Nanobody mutations at an acidic patch of small ubiquitin-related modifier 3-like

A phenylalanine is the lone aromatic residue in a patch of acidic and polar loops on the target, small ubiquitin-related modifier 3-like from Euteleostomi. The binder modelled against this patch is a 124-residue nanobody. All structures and outcomes here come from computation rather than measurement, and real binding may differ.

Target sequence: MSEDKPKEGVKTENDHINLKVAGQDGSVVQFKIKRHTPLSKLMKAYCERQGLSIRQIRFRFDGQPINETDTPAQLEMEDEDTIDVFQQQTGGSC

Starting nanobody: EVQLVESGGGVVQPGGSLRLSCAASGFTSDKGLMYWYRQAAGIERELIASIYSSGLARYADSVKGRFTISRDNSENTMYLQMNSLRAEDTGLYYCVKRQRYRVSPGYRYLEDHWGQGTLVTVSS

Predicted structure:
């Protein structure tokens, strides 16, 4: 019996992508993340590395806010894509 | 050349339902964010719903629970099911699809392509 081989359960290194996180100061920090991992892990790691509170900043991709449960696959991120970081707008500083 | 064609608008009584469609053509990919805006006379445009090709959808608070956005990637078509319509839902509904261009490291340009709009009128 001949069967077509479906491509389920892909177990390759291709399920990781490299993402850049760009700050307003021009800094760039790179992260490697699986395509199906919630971006909250990246956002928390960024905050820890930069000494920032996640409540003080916002993450955006292509101008859209990133929610904690969103994954790179869901937002259609590709390798070497950039996430932008902005200060939460509460007044005070420009 | 890219094209977005909305359909399904019309006149409906309060509490009624309509289903809008947006057929996209000329795009090289079925990926990319698609969304619906609406504009009532004398009011700024309002983003009411968006959807990625993954099916991830987001809604404005004004329509949450009443409207459902969906998309058929194989036909490059987006839909908006509008239930429990109210007079304030009256307006011109635009389909929008975003296209990404990468130009250089750290820079990308986003280009939003707009349809001509389909009119929805909710009146008794």
């Amino acid at each position: 019996m001949s069967e077509d081989k479906p491509k389920e359960g892909v177990k390759t290194e291709n399920d990781h992508i490299n993402l850049k996180v760009a700050g307003q100061d021009g800094s760039v920090v790179q992260f490697k993340i699986k395509r199906h991992t919630p971006l909250s892990k990246l956002m928390k790691a960024y905050c820890e590395r930069q000494g920032l509170s996640i409540r003080q900043i916002r993450f955006r991709f292509d101008g859209q806010p990133i929610n904690e449960t969103d994954t790179p696959a869901q937002l259609e991120m590709e390798d070497e894509d950039t996430i932008d970081v902005f200060q939460q707008q509460t007044g005070g500083s420009c | 050349e890219v094209q977005l064609v909305e359909s399904g608008g019309g006149v409906v009584q309060p509490g009624g339902s309509l289903r809008l469609s947006c057929a996209a053509s000329g795009f090289t990919s079925d990926k990319g964010l698609m969304y619906w805006y609406r504009q009532a006379a004398g009011i700024e445009r309002e983003l009411i719903a968006s959807i990625y090709s993954s099916g991830l959808a987001r809604y404005a608070d004004s329509v949450k629970g009443r409207f459902t956005i969906s998309r058929d990637n194989s036909e490059n078509t987006m839909y908006l099911q509008m239930n429990s319509l109210r007079a304030e839902d009256t307006g011109l509904y635009y389909c929008v699809k975003r296209q990404r261009y990468r130009v250089s490291p750290g820079y990308r340009y986003l280009e939003d392509h707009w349809g001509q709009g389909t009119l929805v009128t909710v009146s008794s």

Numbering is sequential along each chain, and residues belong to the binder unless marked as the target's. At the start, CDR1 and CDR2 gather around target Gln64 and Gln74 to Glu76, while CDR3 arginines pair with target Asp62, Glu78 and Asp81. Each candidate is made from the best design so far.

The first candidate combines G32I in CDR1 with S54A in CDR2. Gly32 makes a backbone hydrogen bond to target Glu76, and Ser54 rests against target Gln74 and bonds to its backbone. The pair produces far weaker predicted binding and is dropped. The binder cannot be placed reliably, so any explanation is tentative: alanine lacks the bonding hydroxyl, and isoleucine may crowd a close backbone approach.

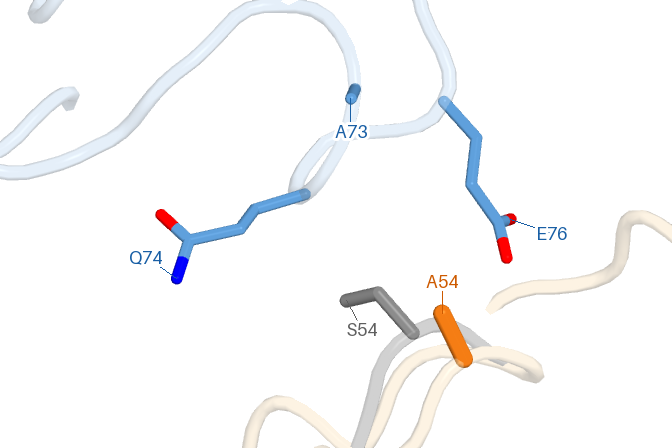
S54A is shown near target Ala73, Gln74 and Glu76, with the old side chain gray, the new one orange and target residues blue. Only one of the repeated predictions is pictured each time, with dashes for its possible hydrogen bonds; the discussion ignores those that don't recur across predictions.

Y52H and S54G both alter CDR2, where Tyr52 lies against target Leu75 and Glu76 and Ser54 meets target Gln74. Following these mutations, the target is expected to be bound far worse than by the starting design. No dependable complex emerges. A smaller ring and a missing hydroxyl could cost both packing and hydrogen bonding.

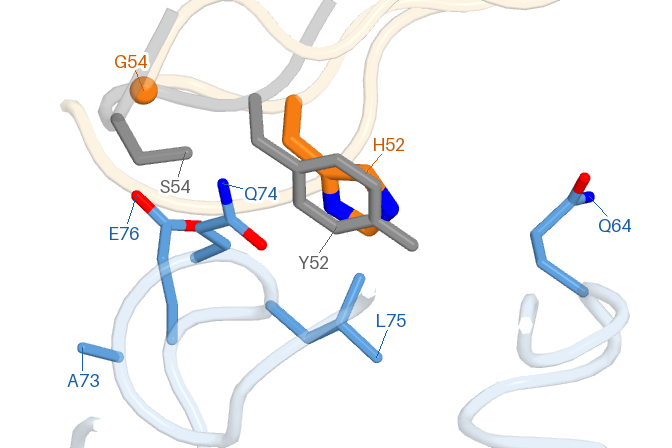
Y52H and S54G are shown with target Gln64, Gln74, Leu75 and Glu76.

K31N, Y52I and R100Y span all three CDRs. Lys31 grazes target Glu76, Tyr52 covers target Leu75 and Glu76, and Arg100 forms salt bridges with target Asp62 and Asp81. The computed effect on binding is strongly detrimental, and the binder's position becomes uncertain. Losing the ring at position 52 or the positive charges may contribute, but these effects cannot be separated.

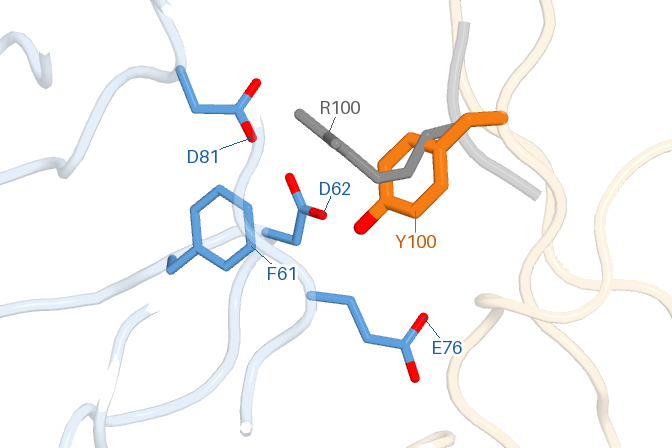
R100Y is laid onto the earlier design's pose near target Phe61, Asp62, Glu76 and Asp81.

G32V and L33I change neighbours in CDR1 that meet target Glu76 and Gln64, respectively. For this candidate, predicted affinity falls relative to the starting design, with no trustworthy placement. Both new side chains branch next to the backbone, which may be awkward where the loop runs close to the target.

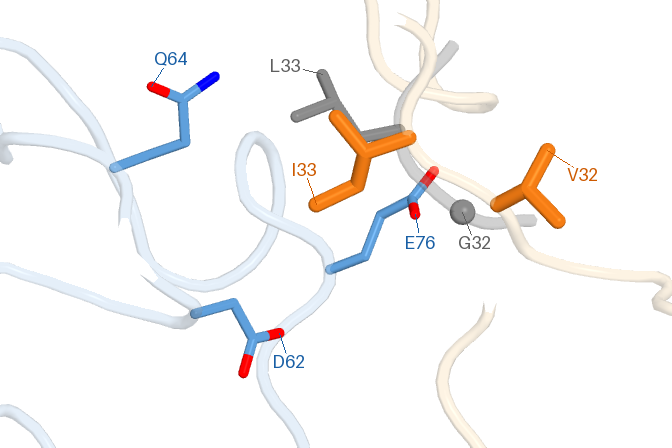
G32V and L33I are shown with target Asp62, Gln64 and Glu76.

Y52W enlarges the ring lying on target Leu75 and Glu76, while P105S replaces a CDR3 proline that has no lasting target contact. The modelled complex suggests that the pair tightens binding, and it becomes the best design so far. Trp52 keeps the tyrosine's contacts and also reaches target Gln64, although Arg102 loses its salt bridge to target Glu78. Ser105 makes no regular contact, so the broader ring is the likelier cause, but an effect on CDR3 shape remains possible.

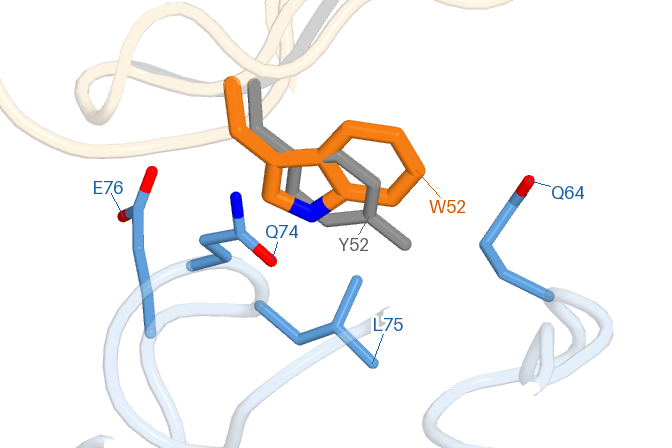
Y52W is shown with target Gln64, Gln74, Leu75 and Glu76.

W52Y restores tyrosine where tryptophan spans target Gln64, Leu75 and Glu76, and R98Q replaces a CDR3 arginine bonded to the backbone of target Asp62. When these go into the binder, predicted affinity drops sharply. The complex is poorly defined. The smaller ring presumably covers less surface, and glutamine may be too short to reach the target backbone.

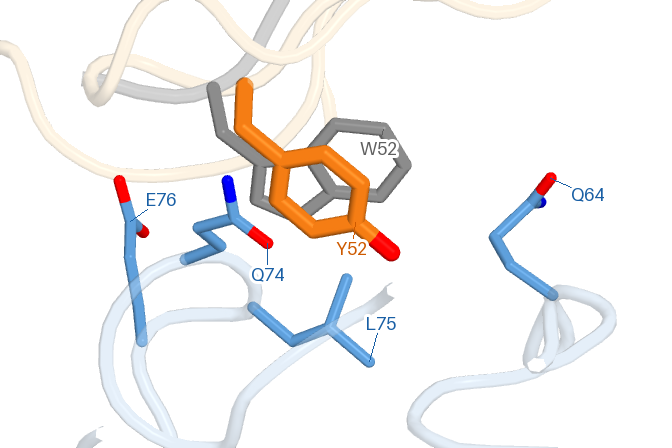
W52Y is shown beside target Gln64, Gln74, Leu75 and Glu76.

The next candidate carries W52F, R58S and R100H. Besides the Trp52 packing, it alters Arg58 in CDR2, which bonds to the backbone of target Pro65 and pairs with target Asp70, and Arg100, which pairs with target Asp62 and Asp81. The result is much weaker modelled binding, without a credible binding geometry. Shrinking the ring while removing two positive charges may leave too little to hold this acidic surface.

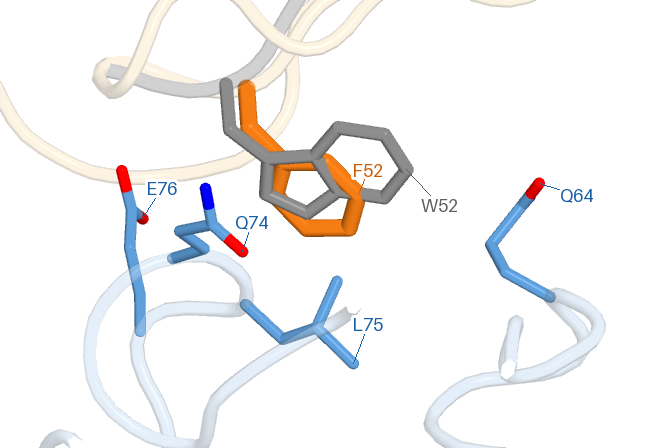
W52F is shown with target Gln64, Gln74, Leu75 and Glu76.

L33R, Y101V and L110D replace a leucine against target Gln64, a CDR3 tyrosine with no persistent contact, and a CDR3 leucine against target Asp62. After these changes, the target is expected to be bound far worse than by the best design so far. The new contacts cannot be read reliably. Asp110 might be repelled by target Asp62, and arginine may fit poorly in the space Leu33 fills.

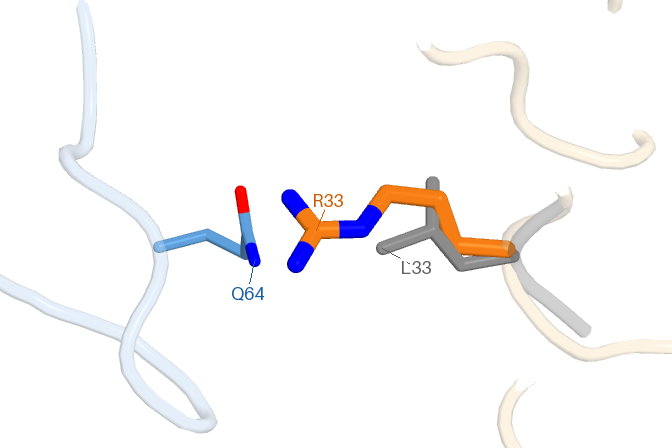
L33R is laid onto the earlier design's pose beside target Gln64.

K31L changes the lysine that brushes target Glu76, and R108Y changes a CDR3 arginine that now pairs with target Glu78 and Asp81. The effect on predicted binding is strongly unfavorable. Leu31 still only brushes target Glu76, while Tyr108 rests on target Asp62 and hydrogen-bonds to it. Arg102 regains target Glu78, and Arg100 loses its packing against target Asp62. The new contacts apparently do not make up for the salt bridges of Arg108, though losing the charge of Lys31 may also matter.

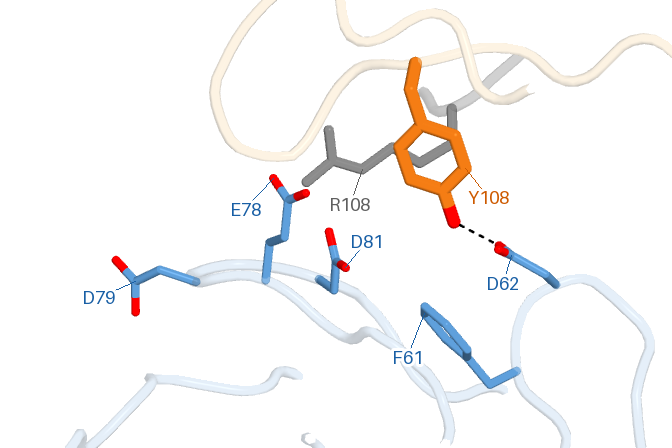
R108Y is shown with target Phe61, Asp62, Glu78, Asp79 and Asp81.

R58N replaces the arginine that holds target Pro65 and Asp70, and L110R replaces the leucine against target Asp62. Computed affinity stays about level, and the candidate is not carried forward. Asn58 lies against target Pro65, and Arg110 forms a salt bridge with target Asp62, which Arg100 releases. Elsewhere, Ser50 bonds to target Gln64, Trp52 reaches target Phe61, and Leu56 meets target Asp70. The gains and losses seem to balance.

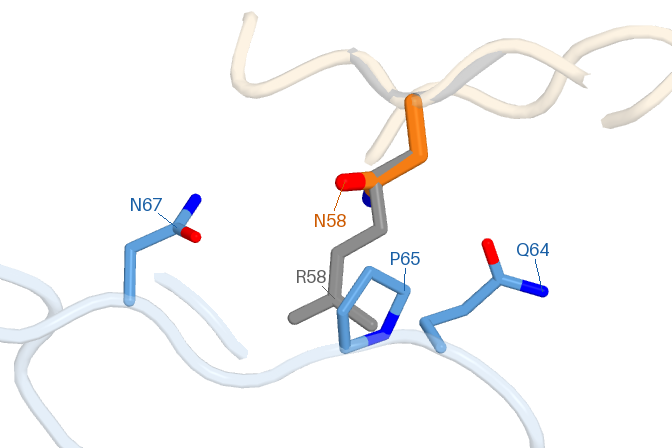
R58N is shown near target Gln64, Pro65 and Asn67, with the old binder laid onto the new pose.

Another candidate pairs R58N with W52Y, altering both the link to target Pro65 and Asp70 and the ring over target Gln64, Leu75 and Glu76. Modelling suggests that this loosens binding greatly, leaving no convincing arrangement. Asparagine at position 58 is tolerated alongside Trp52 and Arg110, so that tolerance may depend on one or both of them.

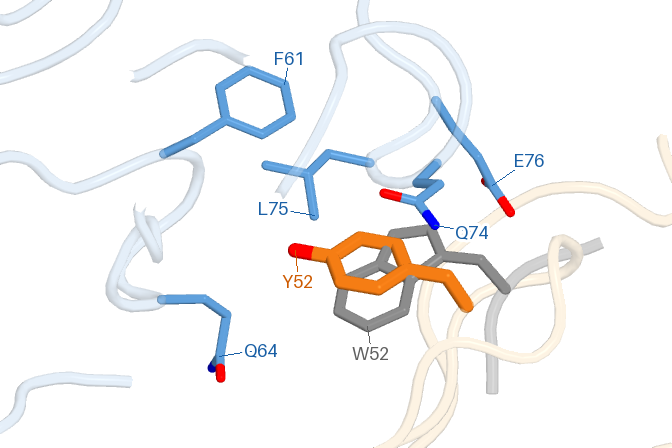
W52Y is shown with target Phe61, Gln64, Gln74, Leu75 and Glu76.

K31D and S53K both sit by target Glu76, which Lys31 touches lightly and Ser53 holds through backbone and side-chain hydrogen bonds. With these mutations in the binder, expected affinity falls. Lys53 keeps only the backbone bond and forms no salt bridge, while Asp31 brings a negative charge close to the target glutamate. Repulsion and the lost hydroxyl probably both count.

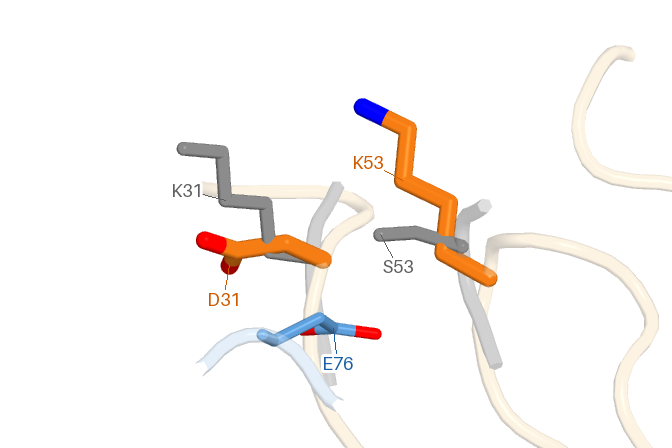
K31D and S53K are shown around target Glu76.

Y35H in CDR1 comes with V103K and Y107R in CDR3, and none of the original residues contacts the target consistently. Together they produce tighter predicted binding, and all three enter the best design so far. His35 just grazes target Gln64, and Lys103 and Arg107 have no stable partners, so the contacts do not explain the gain. Added positive charge near an acidic target is one possibility.

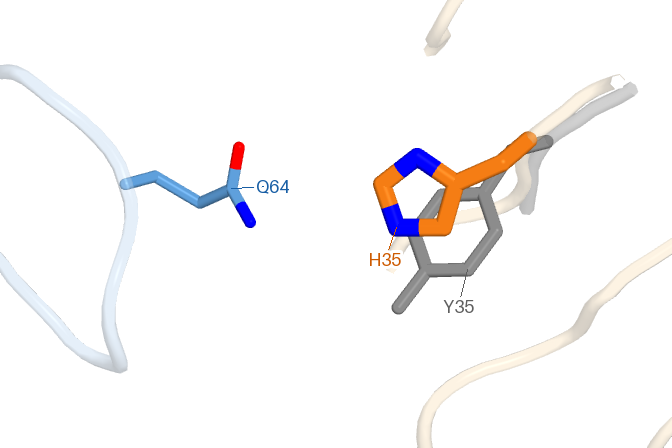
Y35H is shown beside target Gln64.

R100F and Y109E both lie in CDR3. Arg100 at this stage pairs with target Asp62 and Asp81 and bonds to the backbone of target Glu76, whereas Tyr109 has no regular contact. Following these mutations, the target is predicted to be bound better, making this the best design so far. Phe100 only skims target Glu78, and Glu109 finds no lasting partner. However, Arg107 now lies on target Thr82 and pairs with target Asp84, and Ser54 adds a backbone bond to target Glu76. The benefit may therefore be indirect, through a resettling of the loops, and neither mutation can be credited alone.

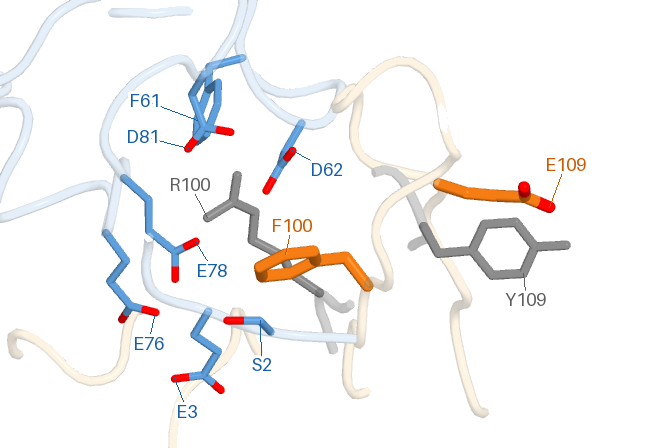
R100F and Y109E are shown with target residues including Phe61, Asp62, Glu76, Glu78 and Asp81.

S54D and R58G alter the CDR2 serine at target Gln74 and Glu76 and the arginine at target Pro65 and Asp70. Their modelled effect on binding is severely detrimental, and the binder has no well-defined position. Glycine cannot supply the arginine's interactions, and aspartate may be repelled by target Glu76.

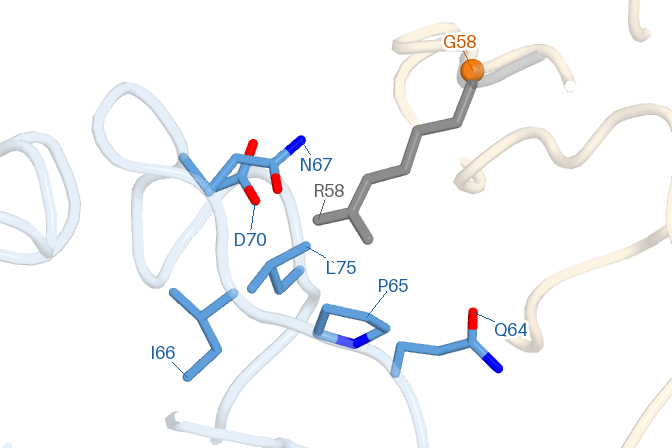
R58G is laid onto the earlier design's pose near target Gln64, Pro65, Ile66, Asn67, Asp70 and Leu75.

W52L, R102Q and L110N replace the ring over target Gln64, Leu75 and Glu76, an arginine now paired with target Glu78 and Asp81, and the leucine on target Asp62. Predicted affinity falls steeply relative to the best design so far. No reliable structure shows why, but the combined loss of nonpolar surface and charge pairing is a plausible cause.

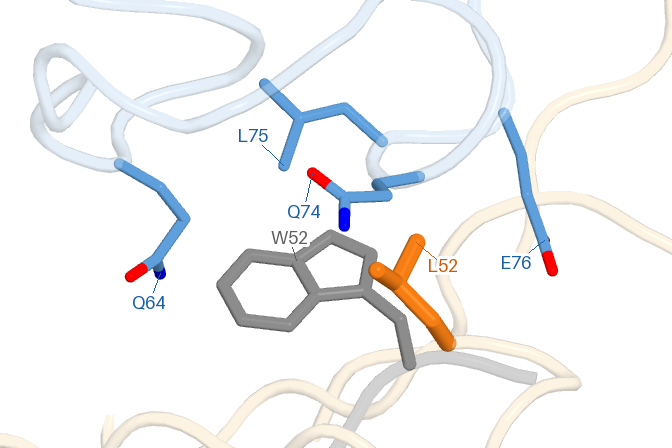
W52L is shown with target Gln64, Gln74, Leu75 and Glu76.

L33I, W52L and R107K change the leucine on target Gln64, the tryptophan sharing that contact, and the arginine at target Thr82 and Asp84. The calculation suggests that they loosen binding greatly, with no secure placement. Each mutation preserves hydrophobicity or charge, so side-chain shape and reach probably matter too.

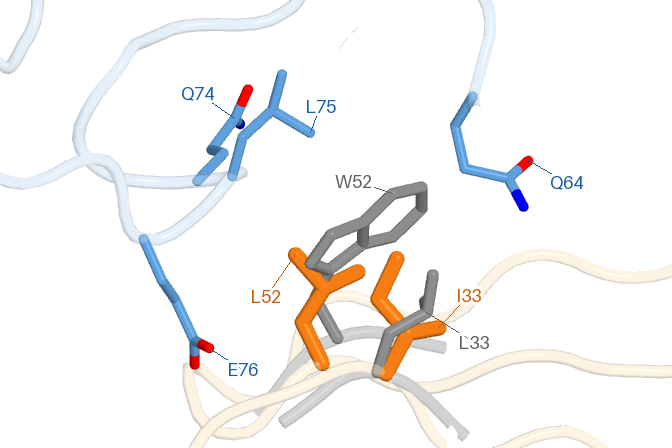
W52L and L33I are shown with target Gln64, Gln74, Leu75 and Glu76.

The best design overall carries Y35H, Y52W, R100F, V103K, P105S, Y107R and Y109E. It is predicted to bind far better than the starting nanobody, and its interface is modelled with moderate confidence.

Final nanobody: EVQLVESGGGVVQPGGSLRLSCAASGFTSDKGLMHWYRQAAGIERELIASIWSSGLARYADSVKGRFTISRDNSENTMYLQMNSLRAEDTGLYYCVKRQFYRKSSGRRELEDHWGQGTLVTVSS

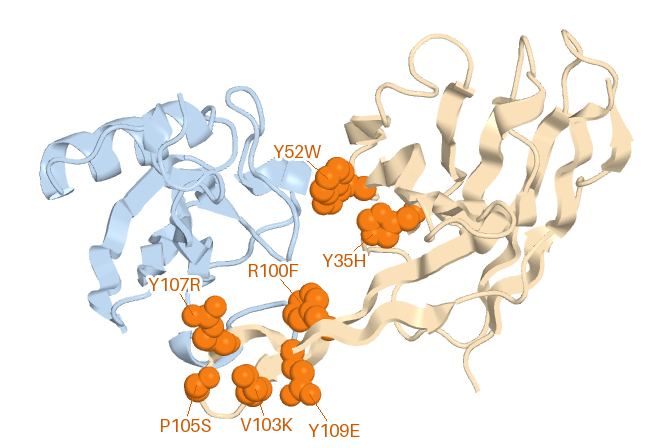
The whole final complex is shown with the target pale blue, the binder pale orange and side chains that differ from the start as orange spheres.

The predictions favor a binder that fits closely around target Gln64, Gln74, Leu75 and Glu76, although the preference at each position is inferred from mutations made in groups. Position 52 appears to want a broad aromatic ring, with tryptophan the preferred choice. Around it, the favored design keeps Gly32, Ser53 and Ser54 small and hydrogen-bonded, with Leu33 against target Gln64 and Leu56 against target Gln74.

They also favor arginines that reach the surrounding acids: Arg58 to target Asp70, Arg102 to target Glu78 and Asp81, Arg107 to target Asp84, and Arg108 to target Asp62 and Asp81 while resting on target Phe61. Arg98 and Leu110 add further contact with target Asp62. Placement seems to matter more than total charge, since Arg100 can give way to phenylalanine when Glu109 accompanies it, and the loss of Arg58 is tolerated alongside Arg110. The predictions argue against smaller side chains at position 52, branched ones at 32, loss of the serines at 53 and 54 or of Arg108, and acidic residues at 31, 54 or 110, where they would face the target's own negative charges.